# Side-chain edits in a minibinder against a DUF4367 protein

The starting design is an 84-residue helical minibinder directed at a DUF4367 domain-containing protein from Bacillaceae. All structures and binding effects described here are computed, and none has been measured.

Target sequence: MLNLLMSVVLSFSLIHEQEIEIDPNKPLGDVVPIEEAISNFEELYDSKVLSPKYLPFEPTVSGGYVDKTEKKIRIDYLNEKDNKTLSVNAHVDDITFDQDGEDLKLKNGQRAKILNDKSIGFIFVYFKSNGLTYLVGINRSKYPNDEVCIEELTKVVNSMN

Starting binder: MDSKSDKKEIKKIGKELIKLAEKAGGSLDAKKFLRNNRYMVDLEIYLAMKPKTGDKKRIKSRPKRAKKLIEELKEFLKEQEKKS

Folding the sequences together gives this model.
């Protein structure tokens, strides 16, 4: 009994360090696996959520959250070691934001805007697709300059088909 | 939300959180780190994307939420100073 428990604990520790898993100790308590958050949001709002297929870094933690107050889904990817963040936010289309931004044309021909206010720590791309309003952002401070950051963010958004 | 004063305060909080994360090497309380990251992303969105004038619900609710998020982040930073 004791020897078996020691073996299981040791094996679990090795597996935990090498695998992405659902951890009940994940922060915020209301954060769930991304696929669960997407399913819940799509059912609740009769919508289709685009998620990124390209990430500019290897995430160490990821999760989703449905915010019923803002009527949005949040999908977060974080690399804890490098302190890098990618955040996808999709709002039900009854929302409109008043914002300035540089025009960006996506690979699929969709129009988007780059929101690059140097007084804030994130660069965002804003676009609308299939009844949802997207805000996709990454923190700028971990890239050599804003141009590199925007290039990576553009790859992320272009992968969201 | 007072945009100029809040931008300065949020930027300061963000810099302090980054310094703590770099010093810890990603080995500390991941739960609080992810919470702080989520709070910071919400604050950055509120600064970057202002609701349209007719969106009375968001215009009213975001300042209250932003104040709470800032207070919780400041409390976290204060706790970290006492430990060092």
């Amino acid at each position: 009994m004791l020897n078996l428990l020691m073996s299981v604990v040791l094996s679990f520790s090795l597996i935990h360090e090498q695998e992405i898993e659902i951890d009940p100790n994940k922060p915020l308590g209301d954060v769930v696996p991304i696929e669960e958050a997407i399913s819940n949001f799509e059912e609740l709002y009769d919508s289709k959520v685009l998620s990124p297929k390209y990430l500019p870094f290897e995430p160490t933690v990821s999760g989703g959250y449905v915010d019923k107050t803002e009527k949005k889904i949040r999908i977060d990817y974080l690399n804890e070691k490098d302190n890098k963040t990618l955040s996808v936010n999709a709002h039900v289309d009854d929302i409109t934001f008043d914002q300035d931004g540089e025009d960006l044309k996506l690979k699929n021909g969709q129009r988007a805007k780059i929101l690059n206010d140097k007084s804030i720590g994130f660069i965002f791309v804003y676009f609308k697709s299939n009844g949802l309003t997207y805000l996709v952002g990454i923190n700028r401070s971990k890239y050599p300059n804003d141009e590199v950051c925007i290039e990576e963010l553009t790859k992320v958004v272009n992968s969201m088909n | 939300m007072d945009s100029k004063s809040d931008k300065k305060e949020i930027k300061k909080i963000g810099k302090e959180l980054i310094k703590l994360a770099e010093k810890a090497g990603g080995s500390l309380d991941a739960k609080k780190f992810l919470r702080n990251n989520r709070y910071m992303v919400d604050l950055e969105i509120y600064l970057a994307m202002k609701p349209k004038t007719g969106d009375k619900k968001r215009i009213k609710s975001r300042p209250k939420r932003a104040k709470k998020l800032i207070e919780e982040l400041k409390e976290f930073l204060k706790e970290q100073e006492k430990k060092s």

The binder's second helix lies across the target's strands, reaching from Leu78 past Lys72 and Arg74 to Phe122, Phe124 and Leu135. The binder loop that follows forms backbone hydrogen bonds with target Thr96 and Asp98. The first helix pairs with target Asp117 and Lys142, and the third with Asp67 and Glu70. Each variant is made from the best design so far, the incumbent, and compared with it.

## Variant 1: R38W and R62N

Binder Arg38, in the second helix, rests against target Leu28 and Tyr65 and forms a salt bridge with Asp30. Arg62, in the third helix, only grazes target Glu70 and Phe97. With R38W and R62N, binding is expected to decrease sharply relative to the incumbent.

No reliable complex emerges. Trading a flexible cation for a bulky indole at 38 is a plausible cause, but the edits cannot be separated.

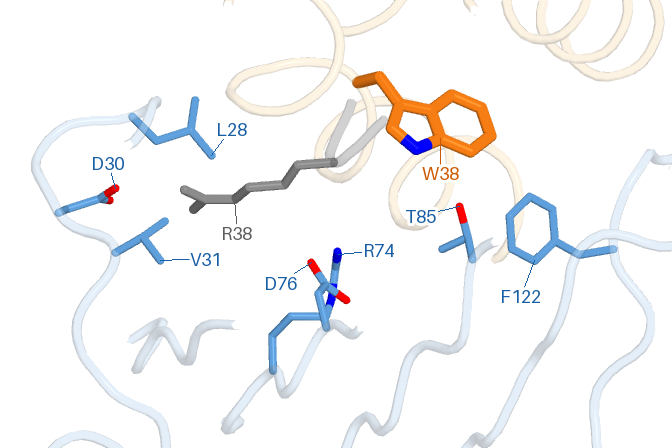
R38W, laid onto the earlier design's pose near target Leu28, Asp30 and Arg74, with the old side chain gray, the new one orange and target residues blue. Dashes in these pictures mark polar contacts in a single prediction; the text goes by what most predictions agree on, which may be fewer bonds.

## Variant 2: A30F

Binder Ala30, in the second helix, makes no lasting contact with the target. A30F is predicted to disfavor binding strongly.

The variant cannot be placed with confidence. Contacts do not explain this, although a phenyl ring might disturb the binder's own packing.

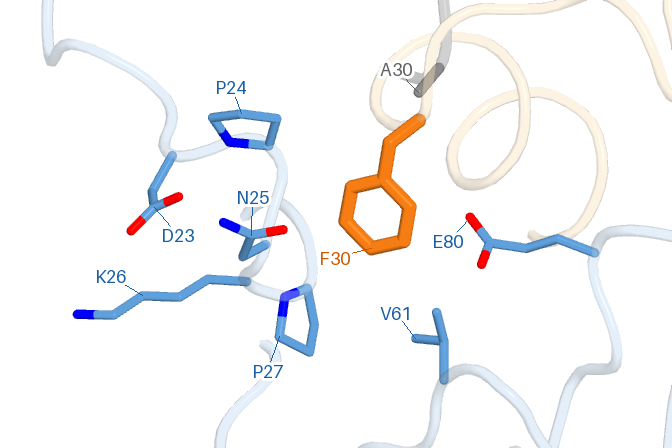
A30F, with target Pro24, Pro27, Val61 and Glu80.

## Variant 3: N37S

Binder Asn37, in the second helix, leans on target Leu78 and hydrogen bonds to Thr85. For the N37S variant, predicted affinity falls steeply.

The docking becomes uncertain. Serine is polar but shorter, and probably cannot both cover the leucine and reach a hydrogen-bond partner.

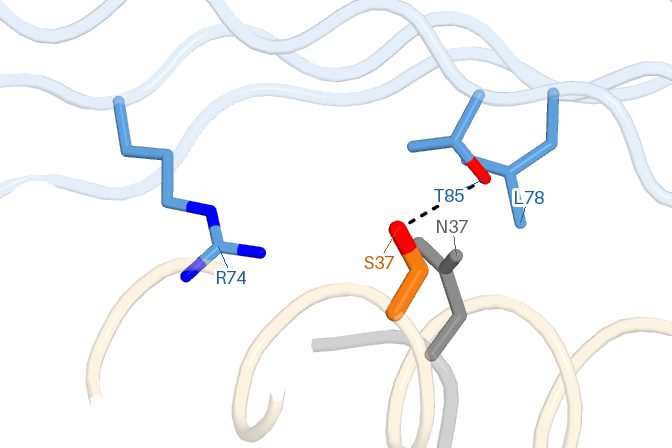
N37S, with target Arg74, Leu78 and Thr85.

## Variant 4: D42E

Binder Asp42, in the second helix, forms salt bridges with target Lys72 and Arg74. Introducing D42E increases the predicted affinity, and this variant becomes the incumbent.

Glu42 keeps those bridges, meets target Leu28 and hydrogen bonds to Tyr65, though it also approaches the acidic Glu70. The extra methylene apparently extends its reach without sacrificing charge pairing. Elsewhere, binder Arg38 gains contact with target Val31, while binder Arg58 loses its bridge to Glu70.

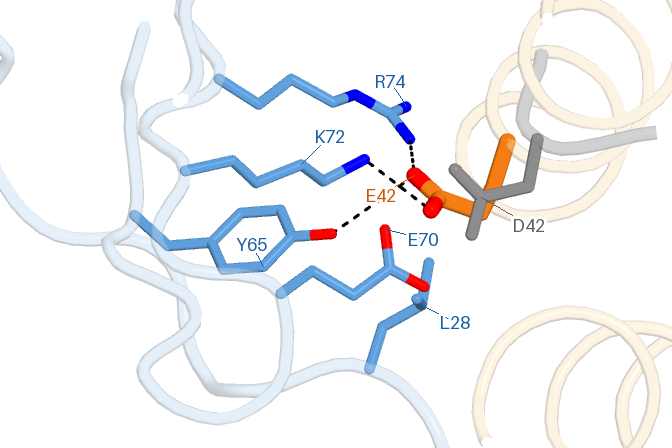
D42E, with target Leu28, Tyr65, Glu70, Lys72 and Arg74.

## Variant 5: V41I

Binder Val41, in the second helix, sits against target Arg74 and Phe122. V41I makes predicted binding much weaker.

No dependable binding geometry is found. Isoleucine is likewise hydrophobic and branched, so the likely difficulty is a lack of room for its extra carbon.

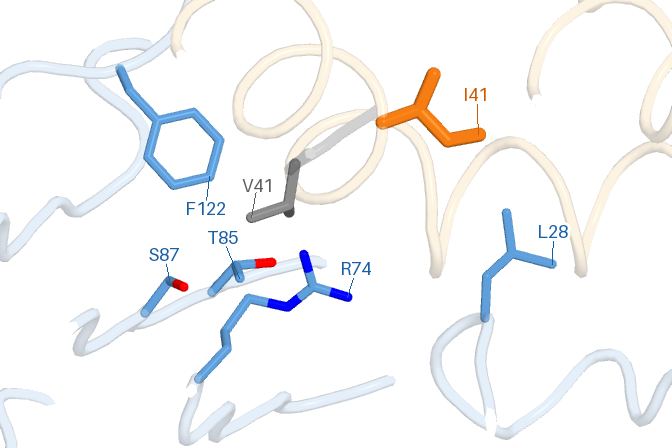
V41I, with target Arg74, Ser87 and Phe122.

## Variant 6: K11M and N37M

Binder Lys11, in the first helix, brushes target Ser119, while Asn37 still engages target Leu78 and Thr85. Should the binder carry K11M and N37M, its affinity is expected to fall considerably.

Met11 settles against target Ser119 and Ile120, but Met37 only skims its neighbors and the hydrogen bond disappears. As with serine, poorer anchoring at 37 may be responsible, though K11M could contribute.

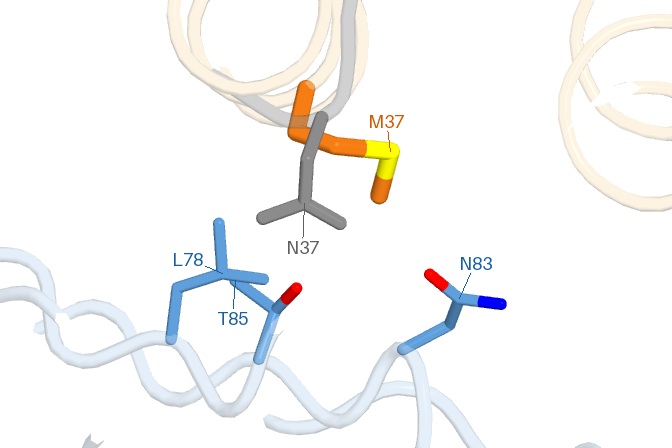
N37M, with target Leu78, Asn83 and Thr85.

## Variant 7: R58Y

Binder Arg58, in the third helix, hydrogen bonds to the backbone of target Glu70 and Val92, pairs with Asp94, and touches Lys71 and Ile95. With R58Y, binding is expected to decrease.

Tyr58 retains only the Glu70 contact, and the binder loop loses backbone bonds to target Asp94, Thr96 and Asp98. Arginine's flexibility and hydrogen-bond donors seem better suited to these acidic target loops than a rigid ring.

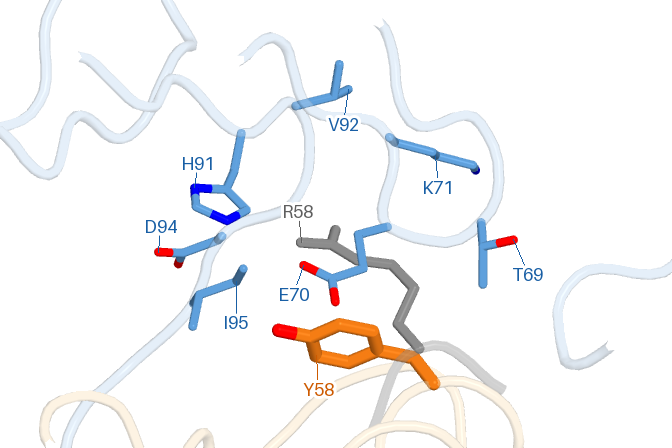
R58Y, with target Glu70, Lys71, Val92, Asp94 and Ile95.

## Variant 8: N37K and A48V

Binder Asn37 contacts target Leu78 and Thr85. Ala48, at the end of the second helix, touches target Phe124 and bonds through its backbone to Gln99. Together, N37K and A48V are predicted to favor binding, and both join D42E in the incumbent.

Lys37 keeps the Leu78 contact and hydrogen bonds to target Asn83, offering a combination of reach and a polar tip that serine and methionine lack. Val48 stays against Phe124, perhaps filling the space better, and pairs its backbone with target Asp98. Binder Lys50 gains a backbone bond to target Thr96. Neither edit can be credited alone.

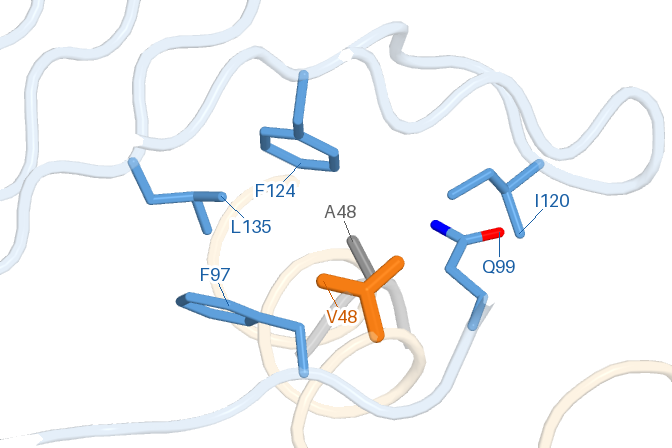
A48V, with target Phe97, Gln99, Ile120, Phe124 and Leu135.

## Variant 9: R38Q

Binder Arg38 now lies against target Leu28 and Val31, with a backbone hydrogen bond to Arg74. For the R38Q variant, predicted affinity drops markedly.

Gln38 keeps that bond and adds one to target Asp76, but leaves Leu28 and Val31. The binder moves, losing backbone bonds to target Thr96 and Asp98. Since tryptophan also fared poorly, this site may require a long, slender cation.

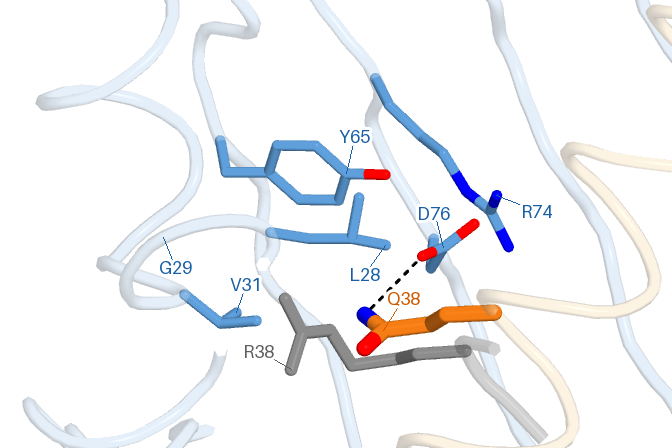
R38Q, with target Leu28, Val31, Arg74 and Asp76.

## Variant 10: I45V and R58Y

Binder Ile45, in the second helix, contacts target Phe124 and Leu135. Arg58 now runs along target Thr69, Glu70 and the like-charged Lys71, bonding to the backbone of Lys68 and Thr69. Introducing I45V and R58Y greatly decreases the predicted affinity.

Val45 keeps the same partners. Tyr58 meets target Glu70, His91, Ile95 and Phe97 but forfeits the hydrogen bonds, and the binder's backbone pairing with Thr96 and Asp98 is lost. The penalty exceeds that of R58Y alone on the previous incumbent, suggesting that I45V adds to it.

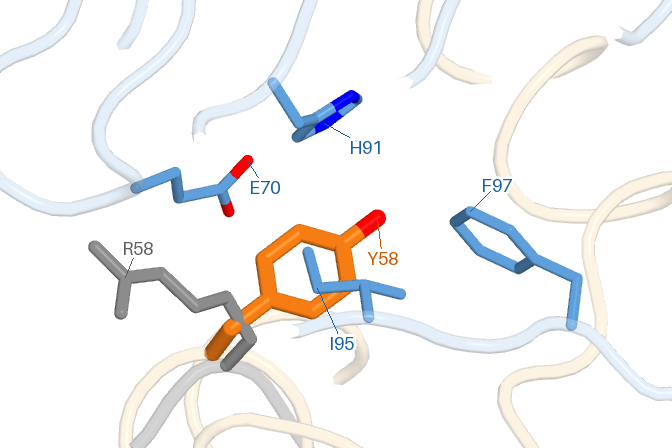
R58Y, with the old binder laid onto the new pose beside target Glu70, His91, Ile95 and Phe97.

## Variant 11: L34R and K50D

Binder Leu34, in the second helix, has only glancing contact with target Leu78 and Glu80. Lys50, in the loop, lies along target Thr96, Phe97 and Asp98 and pairs its backbone with Thr96. L34R and K50D make predicted binding far weaker.

The complex is too uncertain to assign contacts. An aspartate near target Asp98 could be repelled, but this pair does not establish which edit matters.

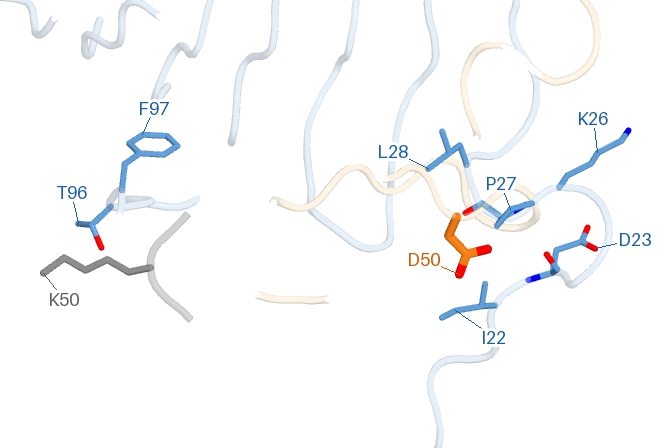
K50D, laid onto the earlier design's pose, with target residues including Thr96 and Phe97.

## Variant 12: E44N and R58Y

Binder Glu44, in the second helix, nestles against target Gly121 and Phe122 and hydrogen bonds to their backbone. Arg58 holds the target's backbone at Lys68 and Thr69. Should the binder carry E44N and R58Y, its affinity is expected to fall.

Asn44 touches target Ile120, Phe122 and Phe124 and keeps the Gly121 bond, but loses the bond to Phe122. Tyr58 contacts only Glu70. R58Y could account for the decline, so the effect of E44N remains unclear.

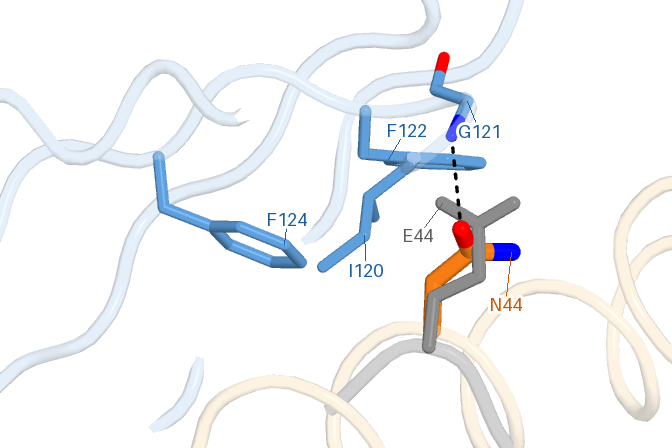
E44N, with target Ile120, Gly121, Phe122 and Phe124.

## Variant 13: A30T and L34R

Binder Ala30 has no regular target partner, and Leu34 lightly touches target Leu78 and Glu80. With A30T and L34R, binding is expected to decrease substantially.

Thr30 remains out of contact, while Arg34 reaches target Val61 and forms a salt bridge with Glu80. However, the binder repositions, parting its Glu42 from target Leu28 and breaking the bond from its Glu44 to target Phe122. Together with A30F, this hints that position 30 needs a small residue, although L34R confounds the comparison.

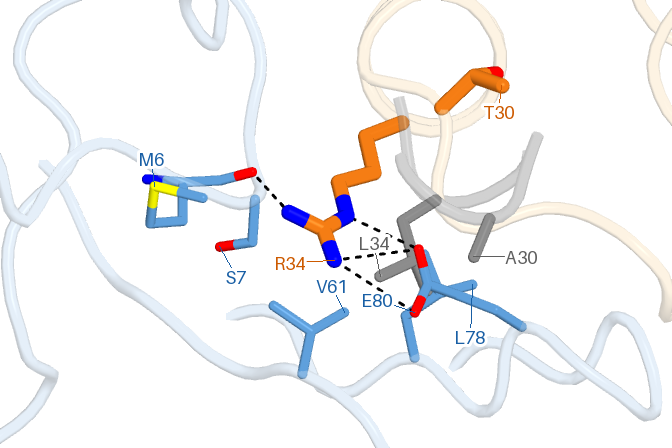
L34R and A30T, with target Val61, Leu78 and Glu80.

## Variant 14: L34R and R58Y

Binder Leu34 sits at the fringe of target Leu78 and Glu80, and Arg58 follows the target from Lys68 to Lys71. Combining L34R and R58Y is predicted to disfavor binding.

Arg34 again bridges to target Glu80. Tyr58 touches target Glu70, Ile95 and Phe97 without arginine's hydrogen bonds, and binder Thr53 loses contact with Ile95 and its bond to the Thr96 backbone. The new salt bridge apparently cannot compensate. The milder decline suggests that L34R alone does not explain variants 11 and 13.

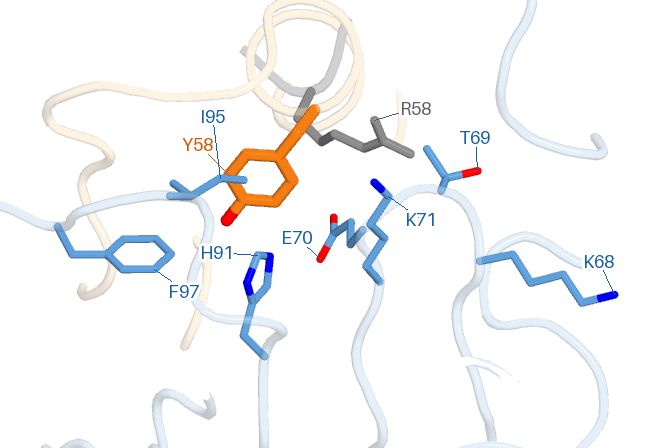
R58Y, with target Lys68, Thr69, Glu70, Ile95 and Phe97.

## Variant 15: I45V

Binder Ile45 sits on the hydrophobic patch formed by target Phe124 and Leu135. For the I45V variant, predicted affinity falls sharply.

Val45 touches the same residues, so its partners alone do not explain the loss. The shorter side chain may fill the patch less completely, and binder Lys50 and Thr53 lose contacts along target Ile95 to Phe97. This supports a role for I45V in variant 10.

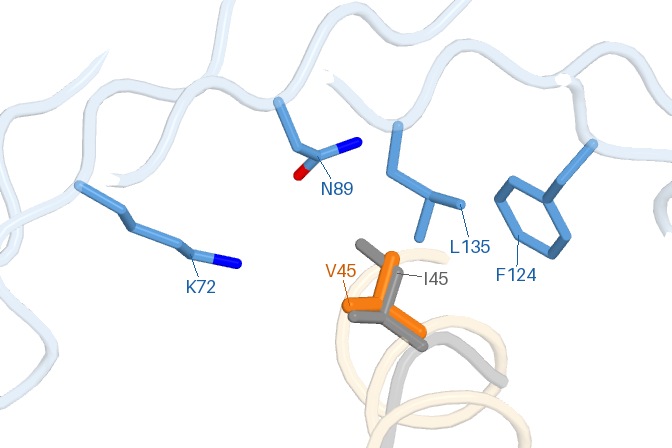
I45V, with target Lys72, Asn89, Phe124 and Leu135.

## Variant 16: K68F and E72L

In the binder's third helix, Lys68 lies against target Pro24 and Pro27 and hydrogen bonds to the Pro24 backbone, while Glu72 just grazes these prolines. Introducing K68F and E72L decreases the predicted affinity.

Phe68 covers the prolines and target Ile22 but cannot make the hydrogen bond, and Leu72 hardly reaches Pro27. Added hydrophobic contact seems a poor exchange for the polar anchor, though either edit may be responsible.

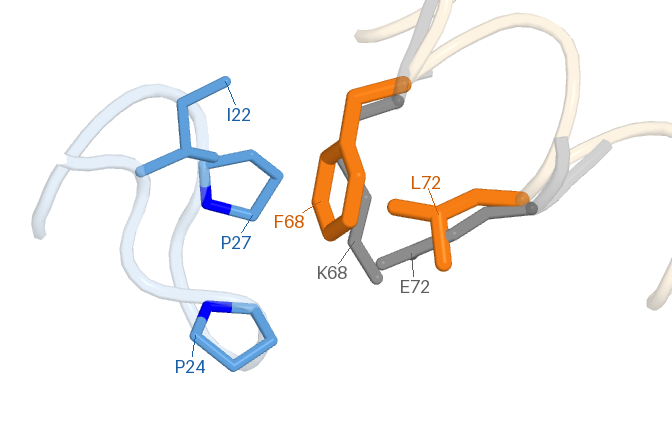
K68F and E72L, with target Ile22, Pro24 and Pro27.

## Variant 17: K50D

Binder Lys50 stretches along target Thr96 to Asp98, bonded backbone to backbone with Thr96. K50D makes predicted binding much weaker.

No convincing complex forms, so this edit alone could account for variant 11. Aspartate probably both removes lysine's aliphatic contact and brings negative charge to an already acidic target loop.

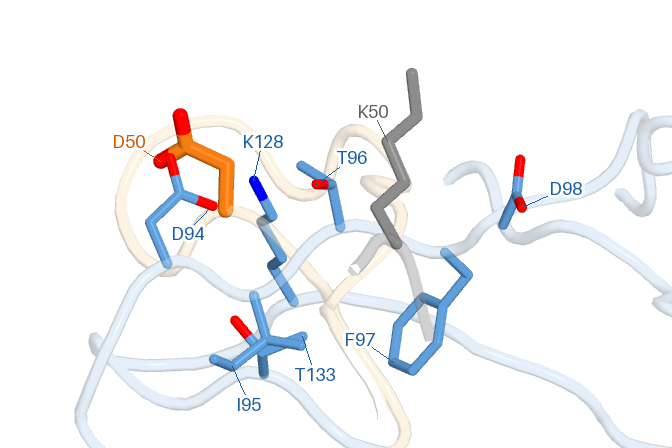
K50D, laid onto the earlier design's pose near target Asp94, Thr96, Phe97 and Asp98.

## Variant 18: V48L

Binder Val48 contacts target Phe124 and pairs its backbone with Asp98. Should the binder carry V48L, its affinity is expected to fall steeply.

Leu48 reaches target Phe97 and Ile120 as well as Phe124, but the backbone bond is lost. The binder is displaced, and its Lys37 and Arg38 leave target Leu78 and Val31, respectively. A space that accommodates alanine or valine appears too tight for leucine.

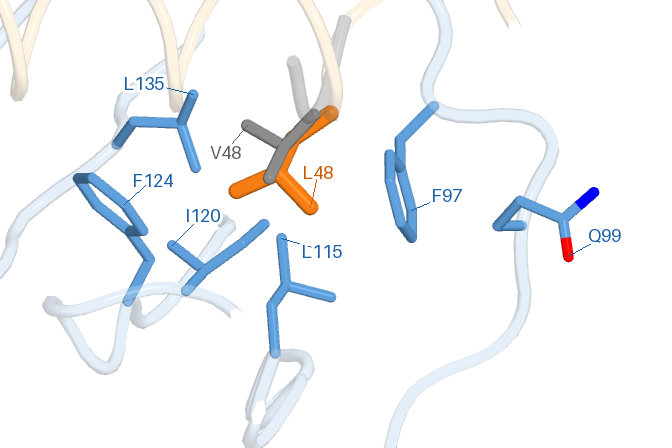
V48L, with target Phe97, Ile120, Phe124 and Leu135.

## The final design

The best design overall is variant 8, which carries N37K, D42E and A48V. It is predicted to bind far better than the starting design, through a confidently modelled interface.

Final binder: MDSKSDKKEIKKIGKELIKLAEKAGGSLDAKKFLRNKRYMVELEIYLVMKPKTGDKKRIKSRPKRAKKLIEELKEFLKEQEKKS

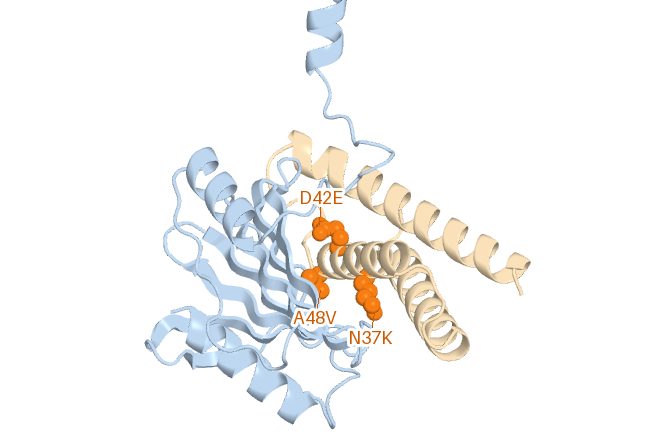
The whole final complex, with the target pale blue, the binder pale orange and side chains that differ from the start as orange spheres.

## What the target asks of a binder

The predictions favor closely sized hydrophobic residues along the binder's second helix: Val41 against target Arg74 and Phe122, Ile45 on Phe124 and Leu135, and Val48 beside Phe124. A single carbon added at 41 or 48, or removed at 45, carries a large predicted cost.

Around this core they favor long, charged side chains. Binder Glu42 pairs with target Lys72 and Arg74 while reaching Leu28, and binder Arg38 covers target Leu28 and Val31. Lys37, whose predicted benefit is seen only together with Val48, spans target Leu78 and Asn83. Binder Lys50 and Arg58 hold the target's acidic loops, while Glu44 and Lys68 bond to its backbone, though these last two were never edited alone.

The predictions argue against an acid at binder position 50, tyrosine at 58, serine at 37, glutamine at 38 and bulk at 30. They also give little reason to pursue an extra contact at the cost of the binder's backbone pairing with target Thr96 and Asp98.